Fitting a nanobody to an ABM domain protein

How does a binder grip a surface where polar and nonpolar chemistry sit side by side? Our target, an ABM domain-containing protein from Actinomycetes, offers helices rich in glycine and alanine, a stretch of valines and prolines, and scattered charges. Covering the greasy parts without stranding a charge is the problem.

Here is the target: MLNVIATLTVKPECTDDFEAAVATARAAFLADEGCLRYDLQRVAKSEGDYVFIEAYDSKDALRRHGAMDEFAAMGQATKTFVTGPPVVTVMTPVGDQVDLAG

And here is the starting nanobody: QVQLQESGGGLVQPGGSLTLSCAASGYSIWYKSFGWFRQAPGKENEGVAAIGAYNGSATYADSVKGRFTISRDNAKDTVYLRMNSLKPEDTAIYYCASTRYDDFDADLFNYWGQGTQVTVSS

The predicted pose of the binder on its target:
Amino acid sequence: MLNVIATLTVKPECTDDFEAAVATARAAFLADEGCLRYDLQRVAKSEGDYVFIEAYDSKDALRRHGAMDEFAAMGQATKTFVTGPPVVTVMTPVGDQVDLAG
Amino acid sequence: QVQLQESGGGLVQPGGSLTLSCAASGYSIWYKSFGWFRQAPGKENEGVAAIGAYNGSATYADSVKGRFTISRDNAKDTVYLRMNSLKPEDTAIYYCASTRYDDFDADLFNYWGQGTQVTVSS
């Protein structure tokens, strides 16, 4: 299992459009069974700071996600909404993990 | 469709210089990391240089450090490899590749160009 954090800043006037573009792409990403989580978070008390919290079941799933046409389309749709490129960090679990129920 | 196209390869004498270009089409490169890889006849694919999306940080294979410089121009959706002090052992097909991730693992690179030949010989 691989976890990903992606952080970026969106222009304040573009946040509604950015959130809509991500929501559209997210449905396609989650259709891949190996994409376990793809969740957009707004940083508390910010007007445009966002974090993606993502999880994949394998390295292959991570590679497939990066290759999706829908991922490239989301990048194209959002390029004018953001102030710069995301910082992307890939992580592996250390030790036992909490299994949270909804 | 996302496509990468390399150019700038050719024949050059030892000690010479070349600059390779990698033009991206079908997407904007602003969120992508890039790598240059090379494959000589009978050898495995070798990572040469990589450049990140966020702050443009560059990483190089030990064999090319100090001789090669990777750079990017996001306005032109193009990545470059400036190769100086070329040696016969630099002879290979050079491939540009892109990834979402900041990793030299070739398995994580999603899009690859067709390659451009660099030949270093007298």

All structures here are computed, and every verdict rests on a predicted interface rather than a measured affinity. Numbering runs sequentially along each chain, not by an antibody scheme. Each trial swaps binder residues in the template, the best design so far.

Trial 1. We begin in CDR3 with F109Y/N110S. F109 has no steady contact, while N110 hydrogen-bonds to the backbone of target R63 and rests on G66 and A67. Scored against the target, the variant shows a large gain in predicted affinity. Serine keeps those contacts, Y109 grazes R63, and binder Y101 lets go of target L62. A smaller side chain may sit more easily against this helix, but we cannot divide the credit. Both swaps enter the template.

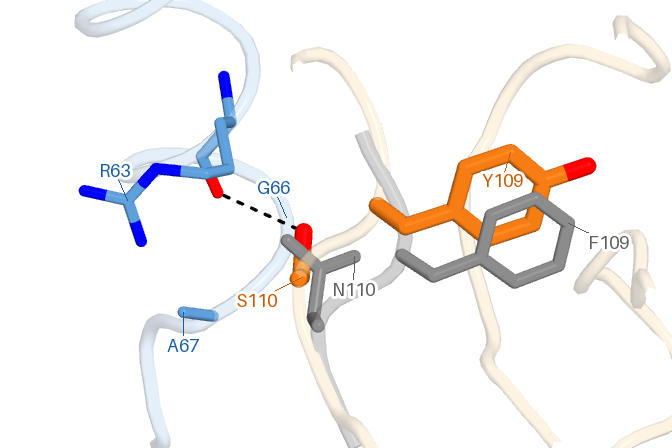
F109Y/N110S beside target R63, G66 and A67, with old side chains gray, new ones orange and target residues blue. Dashes in these pictures mark polar contacts in a single prediction; only those that persist from model to model count as bonds in the text.

Trial 2. Y101Q replaces a CDR3 tyrosine lying against target V90. In its presence, predicted binding appears essentially unaffected. Glutamine still touches V90 and adds a hydrogen bond to its backbone, so the ring seems dispensable. The template stands.

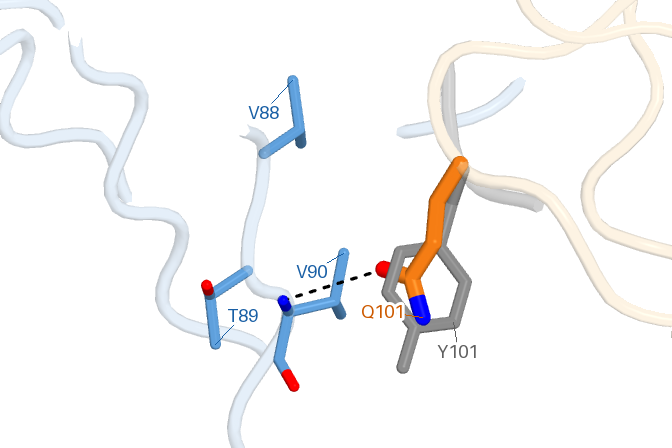
Y101Q with target V88, T89 and V90.

Trial 3. I29L alters a CDR1 residue with no steady target contact. In terms of predicted binding, it makes the binder far inferior to the template. Leucine makes no steady contact either, but binder W30 loses its hydrogen bond to target G75, and binder R100 its bond to target Y56, although Y101 regains L62. The effect is presumably indirect, through loop shape.

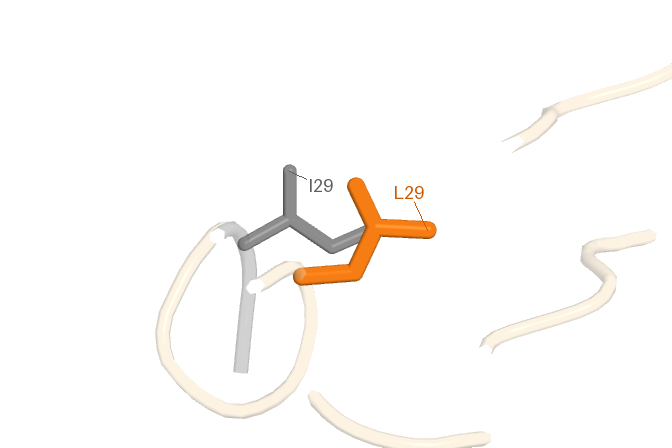
I29L, with no target residue close enough to draw.

Trial 4. In Y31T/D107V, the CDR1 tyrosine covers target F71, G75 and P86, and the CDR3 aspartate only brushes K59 and R63. The variant registers a loss in predicted affinity. T31 reaches just P85 and P86, V107 leans on K59, and neighboring binder W30 loses G75 and P86 while picking up G84. Threonine may be too short for this patch, though either swap could be responsible.

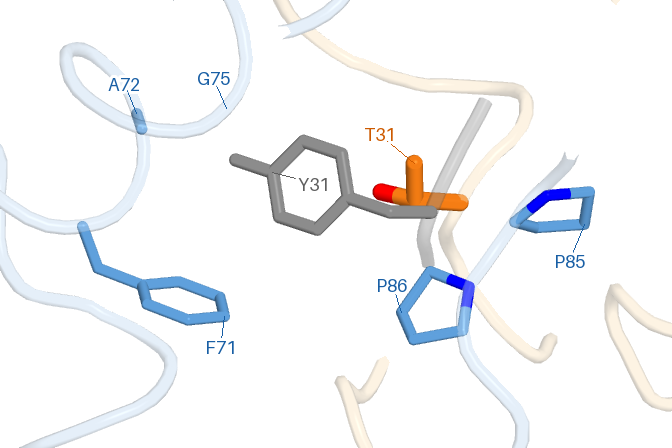
Y31T with target F71, G75, P85 and P86.

Trial 5. R100H changes a CDR3 arginine that forms a salt bridge with target E54, hydrogen-bonds to Y56 and H65, and lies against H65 and F71. With histidine, modelled binding appears diminished. The ring touches G66 and F71 but makes none of those polar links, probably because it is shorter and mostly uncharged.

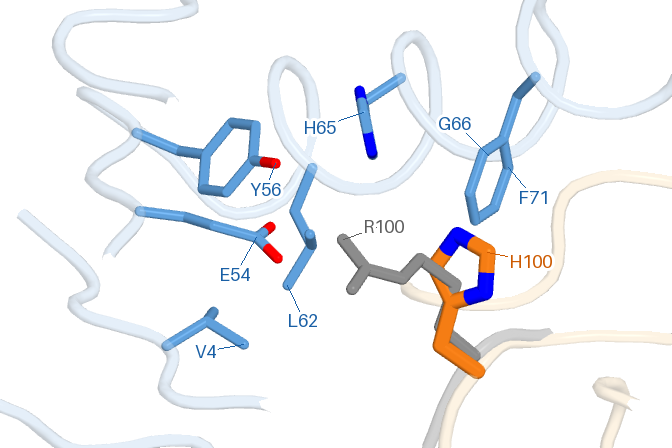
R100H with target E54, Y56, H65, G66 and F71.

Trial 6. S110D replaces the serine that bonds to the backbone of target R63 and sits on G66 and A67. The computed result is a binder inferior to the template. Aspartate touches all three residues but loses the hydrogen bond, and binder R100 loses its bond to target Y56. A backbone carbonyl needs a donor, and the likely trouble is that a carboxylate cannot supply one.

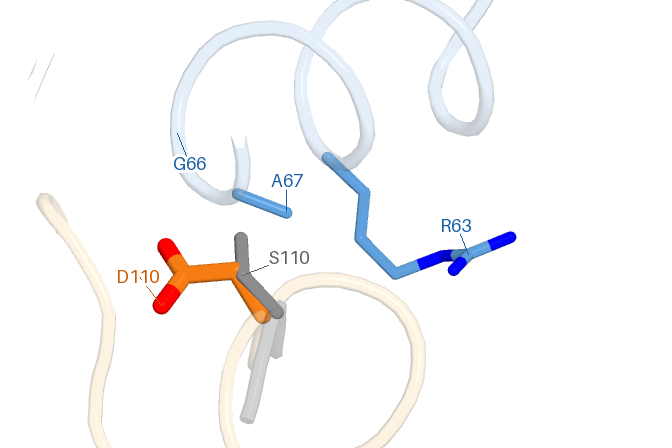
S110D with target R63, G66 and A67.

Trial 7. K32M swaps a CDR1 lysine that hydrogen-bonds to the backbone of target G66. Against the target, this variant shows a gain in predicted affinity. Methionine has no steady contact, so the contacts alone do not explain it. Perhaps shielding lysine's charge from water costs more than its bond repays. M32 joins the template.

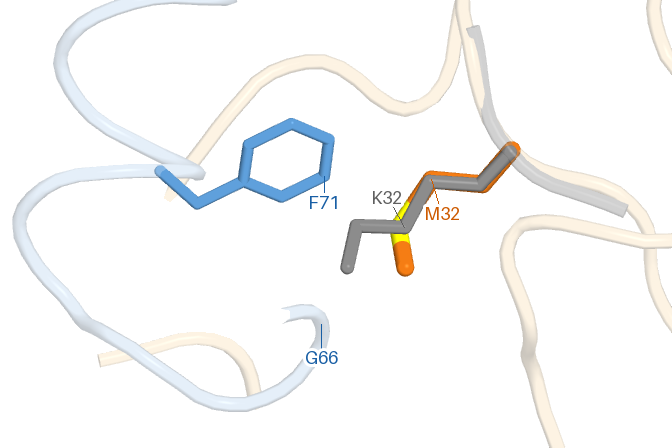
K32M with target G66 and F71.

Trial 8. Y31K changes, by itself, the tyrosine over target F71, G75 and P86. In its presence, predicted binding appears sharply diminished. Lysine finds no steady partner and the pose shifts: binder W30 leaves target G75 and K79, while binder S28 moves onto G75 and Q76. This nonpolar patch seems to favor a broad ring over a flexible, charged chain.

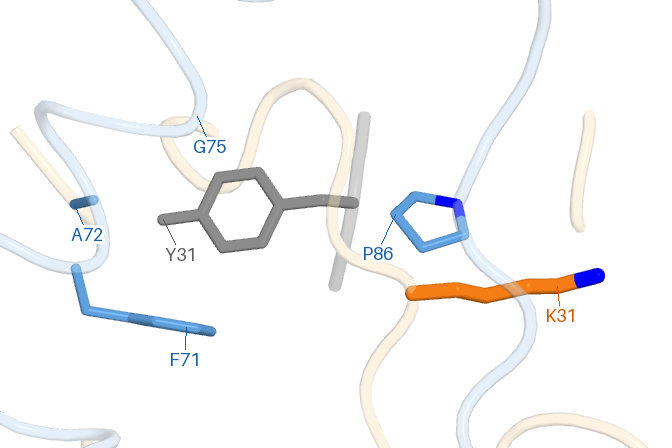
Y31K with target F71, A72, G75 and P86.

Trial 9. Y111R replaces a CDR3 tyrosine that touches target A67 and bonds to its backbone. We expect this binder to be about on par with the template. Arginine preserves both contacts and adds a salt bridge to D69, while binder L108 loses target L62. The bridge may be too exposed to water to add much, and the template keeps Y111.

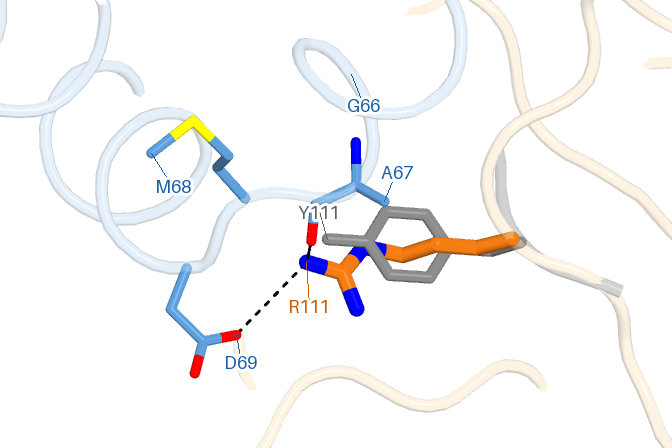
Y111R with target A67, M68 and D69.

Trial 10. R100Y puts tyrosine in place of the arginine linked to target E54, Y56 and H65. The variant shows a large loss in predicted affinity. Like histidine, tyrosine settles on G66 and F71 without the polar links. Aromatic bulk is apparently no substitute for a charge that reaches E54.

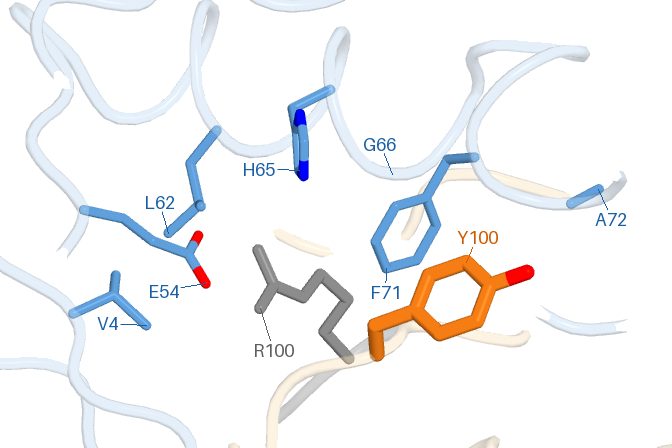
R100Y with target E54, H65, G66 and F71.

Trial 11. Y31E/Y54H changes two binder tyrosines, one over target F71, G75 and P86, the other in CDR2 against target V87. With this pair, computed binding appears greatly diminished. H54 still meets V87, while E31 keeps F71 and P86 but loses G75. A charge on the nonpolar patch is a plausible culprit, as with lysine, but this trial does not isolate it.

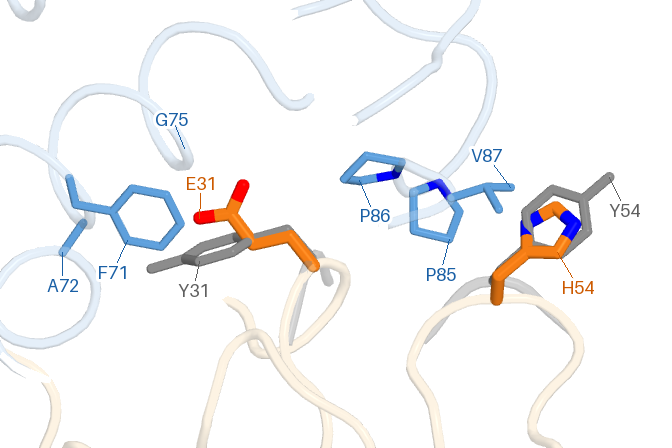
Y31E/Y54H with target F71, G75, P86 and V87.

Trial 12. In S28Y/A53Y, the CDR1 serine hydrogen-bonds to target Q76 and K79, and the CDR2 alanine just skims P85. The prediction puts this binder far below the template. Y28 touches K79 without either bond, Y53 lands on P86 and V88, and binder Y31 gains a bond to target T78. Yet binder W30 loses G75 and K79, suggesting that one or both new rings displace it.

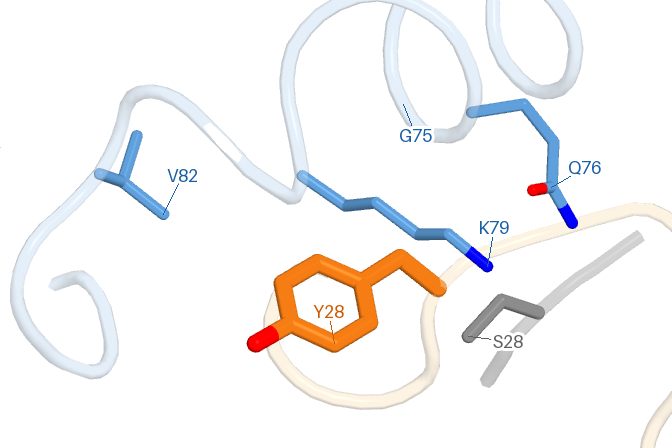
S28Y with target G75, Q76, K79 and V82.

Trial 13. We try I29L on a template that now carries M32, with I29 still making no steady target contact. This variant yields a gain in predicted affinity. Leucine stays off the target too, but M32 now rests on target G66, while binder R100 gives up its hydrogen bond to H65. Only K32M separates this from trial 3, so positions 29 and 32 seem coupled, perhaps through packing within CDR1. L29 is carried forward.

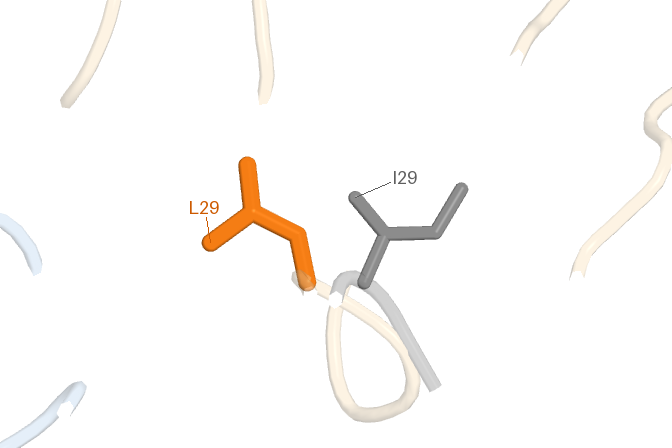
I29L in the M32 template, with no target residue near enough to draw.

Trial 14. R100H meets the updated template, where arginine pairs with target E54, bonds to Y56 and lies against H65 and F71. With the swap, predicted binding appears diminished. Histidine contacts L62 and F71, and the missing polar links again offer the likeliest reason.

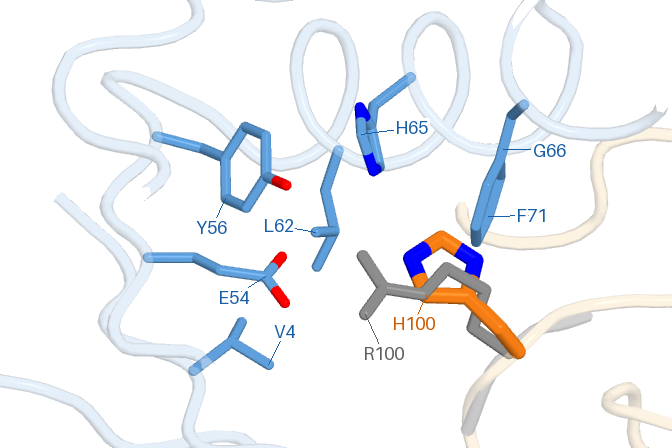
R100H with target E54, Y56, L62, H65 and F71.

Trial 15. Y54V shortens the binder's CDR2 tyrosine, which rests on target V87. In modelled binding, the result is roughly level with the template. Valine only grazes P85, while binder W30 gains target P86. The V87 contact may be minor, or its loss offset. The template keeps the tyrosine.

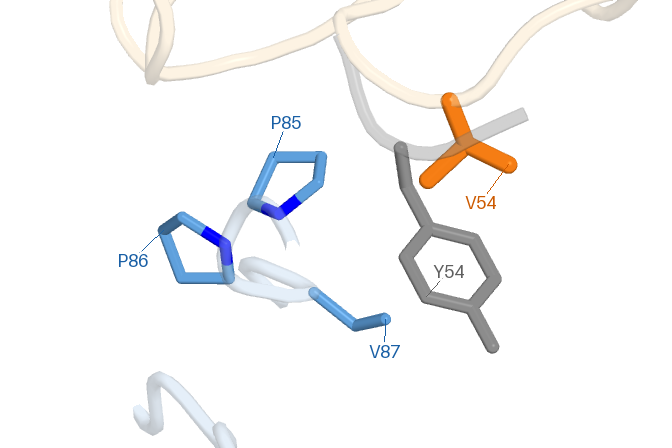
Y54V with target P85, P86 and V87.

Trial 16. R100A trims the arginine that reaches target E54 and Y56 to a methyl group. The variant shows a loss in predicted affinity. Alanine touches only F71, binder M32 leaves target G66, and binder Y54 slides from V87 to P85. Since a small residue loses ground as the rings do, crowding alone is unlikely to explain this position.

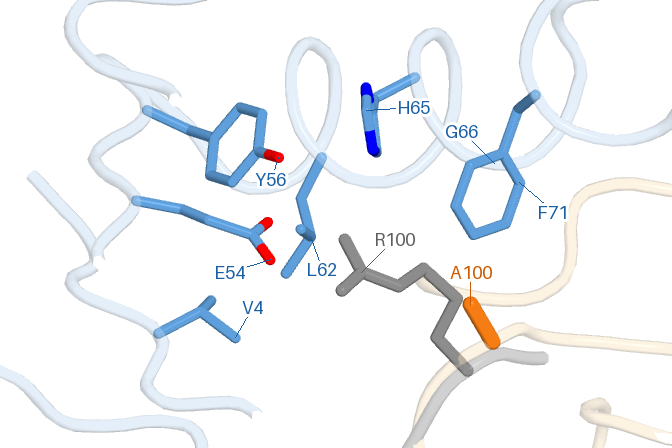
R100A with target E54, Y56, H65 and F71.

Trial 17. S110R replaces the serine bonded to the backbone of target R63, beside G66 and A67. In its presence, predicted binding appears severely diminished. The model cannot place the binder with confidence, so we have no new contacts to read. Arginine may be too large here, or repelled by R63.

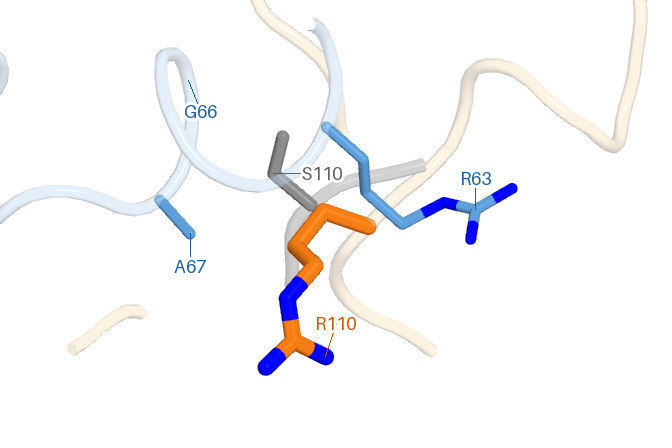
S110R with target R63, G66 and A67.

Trial 18. S28N/R100K changes a serine that now only brushes target Q76 and K79, along with the arginine paired with target E54. The pair is predicted to make the binder far inferior to the template. No reliable binding arrangement emerges. Lysine keeps the charge but lacks arginine's flat, multi-donor tip, which may matter, though N28 could also be to blame.

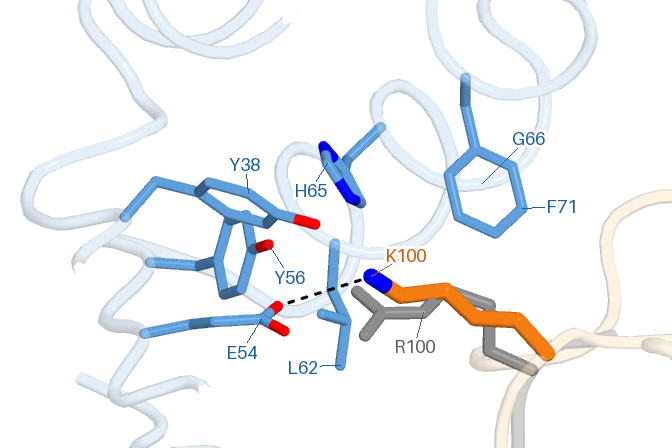
R100K with target E54, Y56, H65 and F71.

The best design overall comes from trial 13 and carries I29L/K32M/F109Y/N110S. It is predicted to bind far better than the start, with a confidently modelled interface.

Here is its sequence: QVQLQESGGGLVQPGGSLTLSCAASGYSLWYMSFGWFRQAPGKENEGVAAIGAYNGSATYADSVKGRFTISRDNAKDTVYLRMNSLKPEDTAIYYCASTRYDDFDADLYSYWGQGTQVTVSS

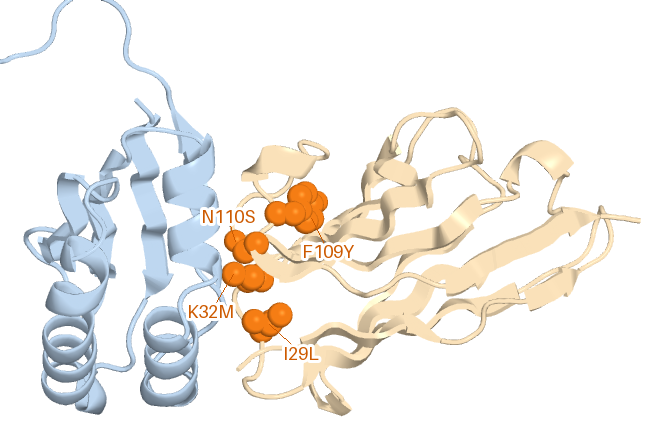
The final complex, with the target pale blue, the binder pale orange and side chains that differ from the start as orange spheres.

So what does this target want? The predictions favor arginine at binder position 100, reaching target E54 and Y56, and tyrosine at 31, covering F71, G75 and P86. Beside it, binder W30 spans target G75, K79, V82 and P85; it is never swapped, but several losses coincide with its displacement. At 110, they favor a small, neutral hydrogen-bond donor facing the R63 backbone, with the serine adopted alongside Y109. Methionine is preferred to lysine at 32, and leucine at 29 helps only once M32 is present.

Binder D105 and L108 also engage target K59, though neither is tested, while binder positions 54, 101 and 111 each tolerate a substitute. The predictions argue against charges at 31 or 110, against replacing R100, and against large rings at 28 and 53 together. Nor does an added hydrogen bond or salt bridge, by itself, promise a gain in predicted affinity.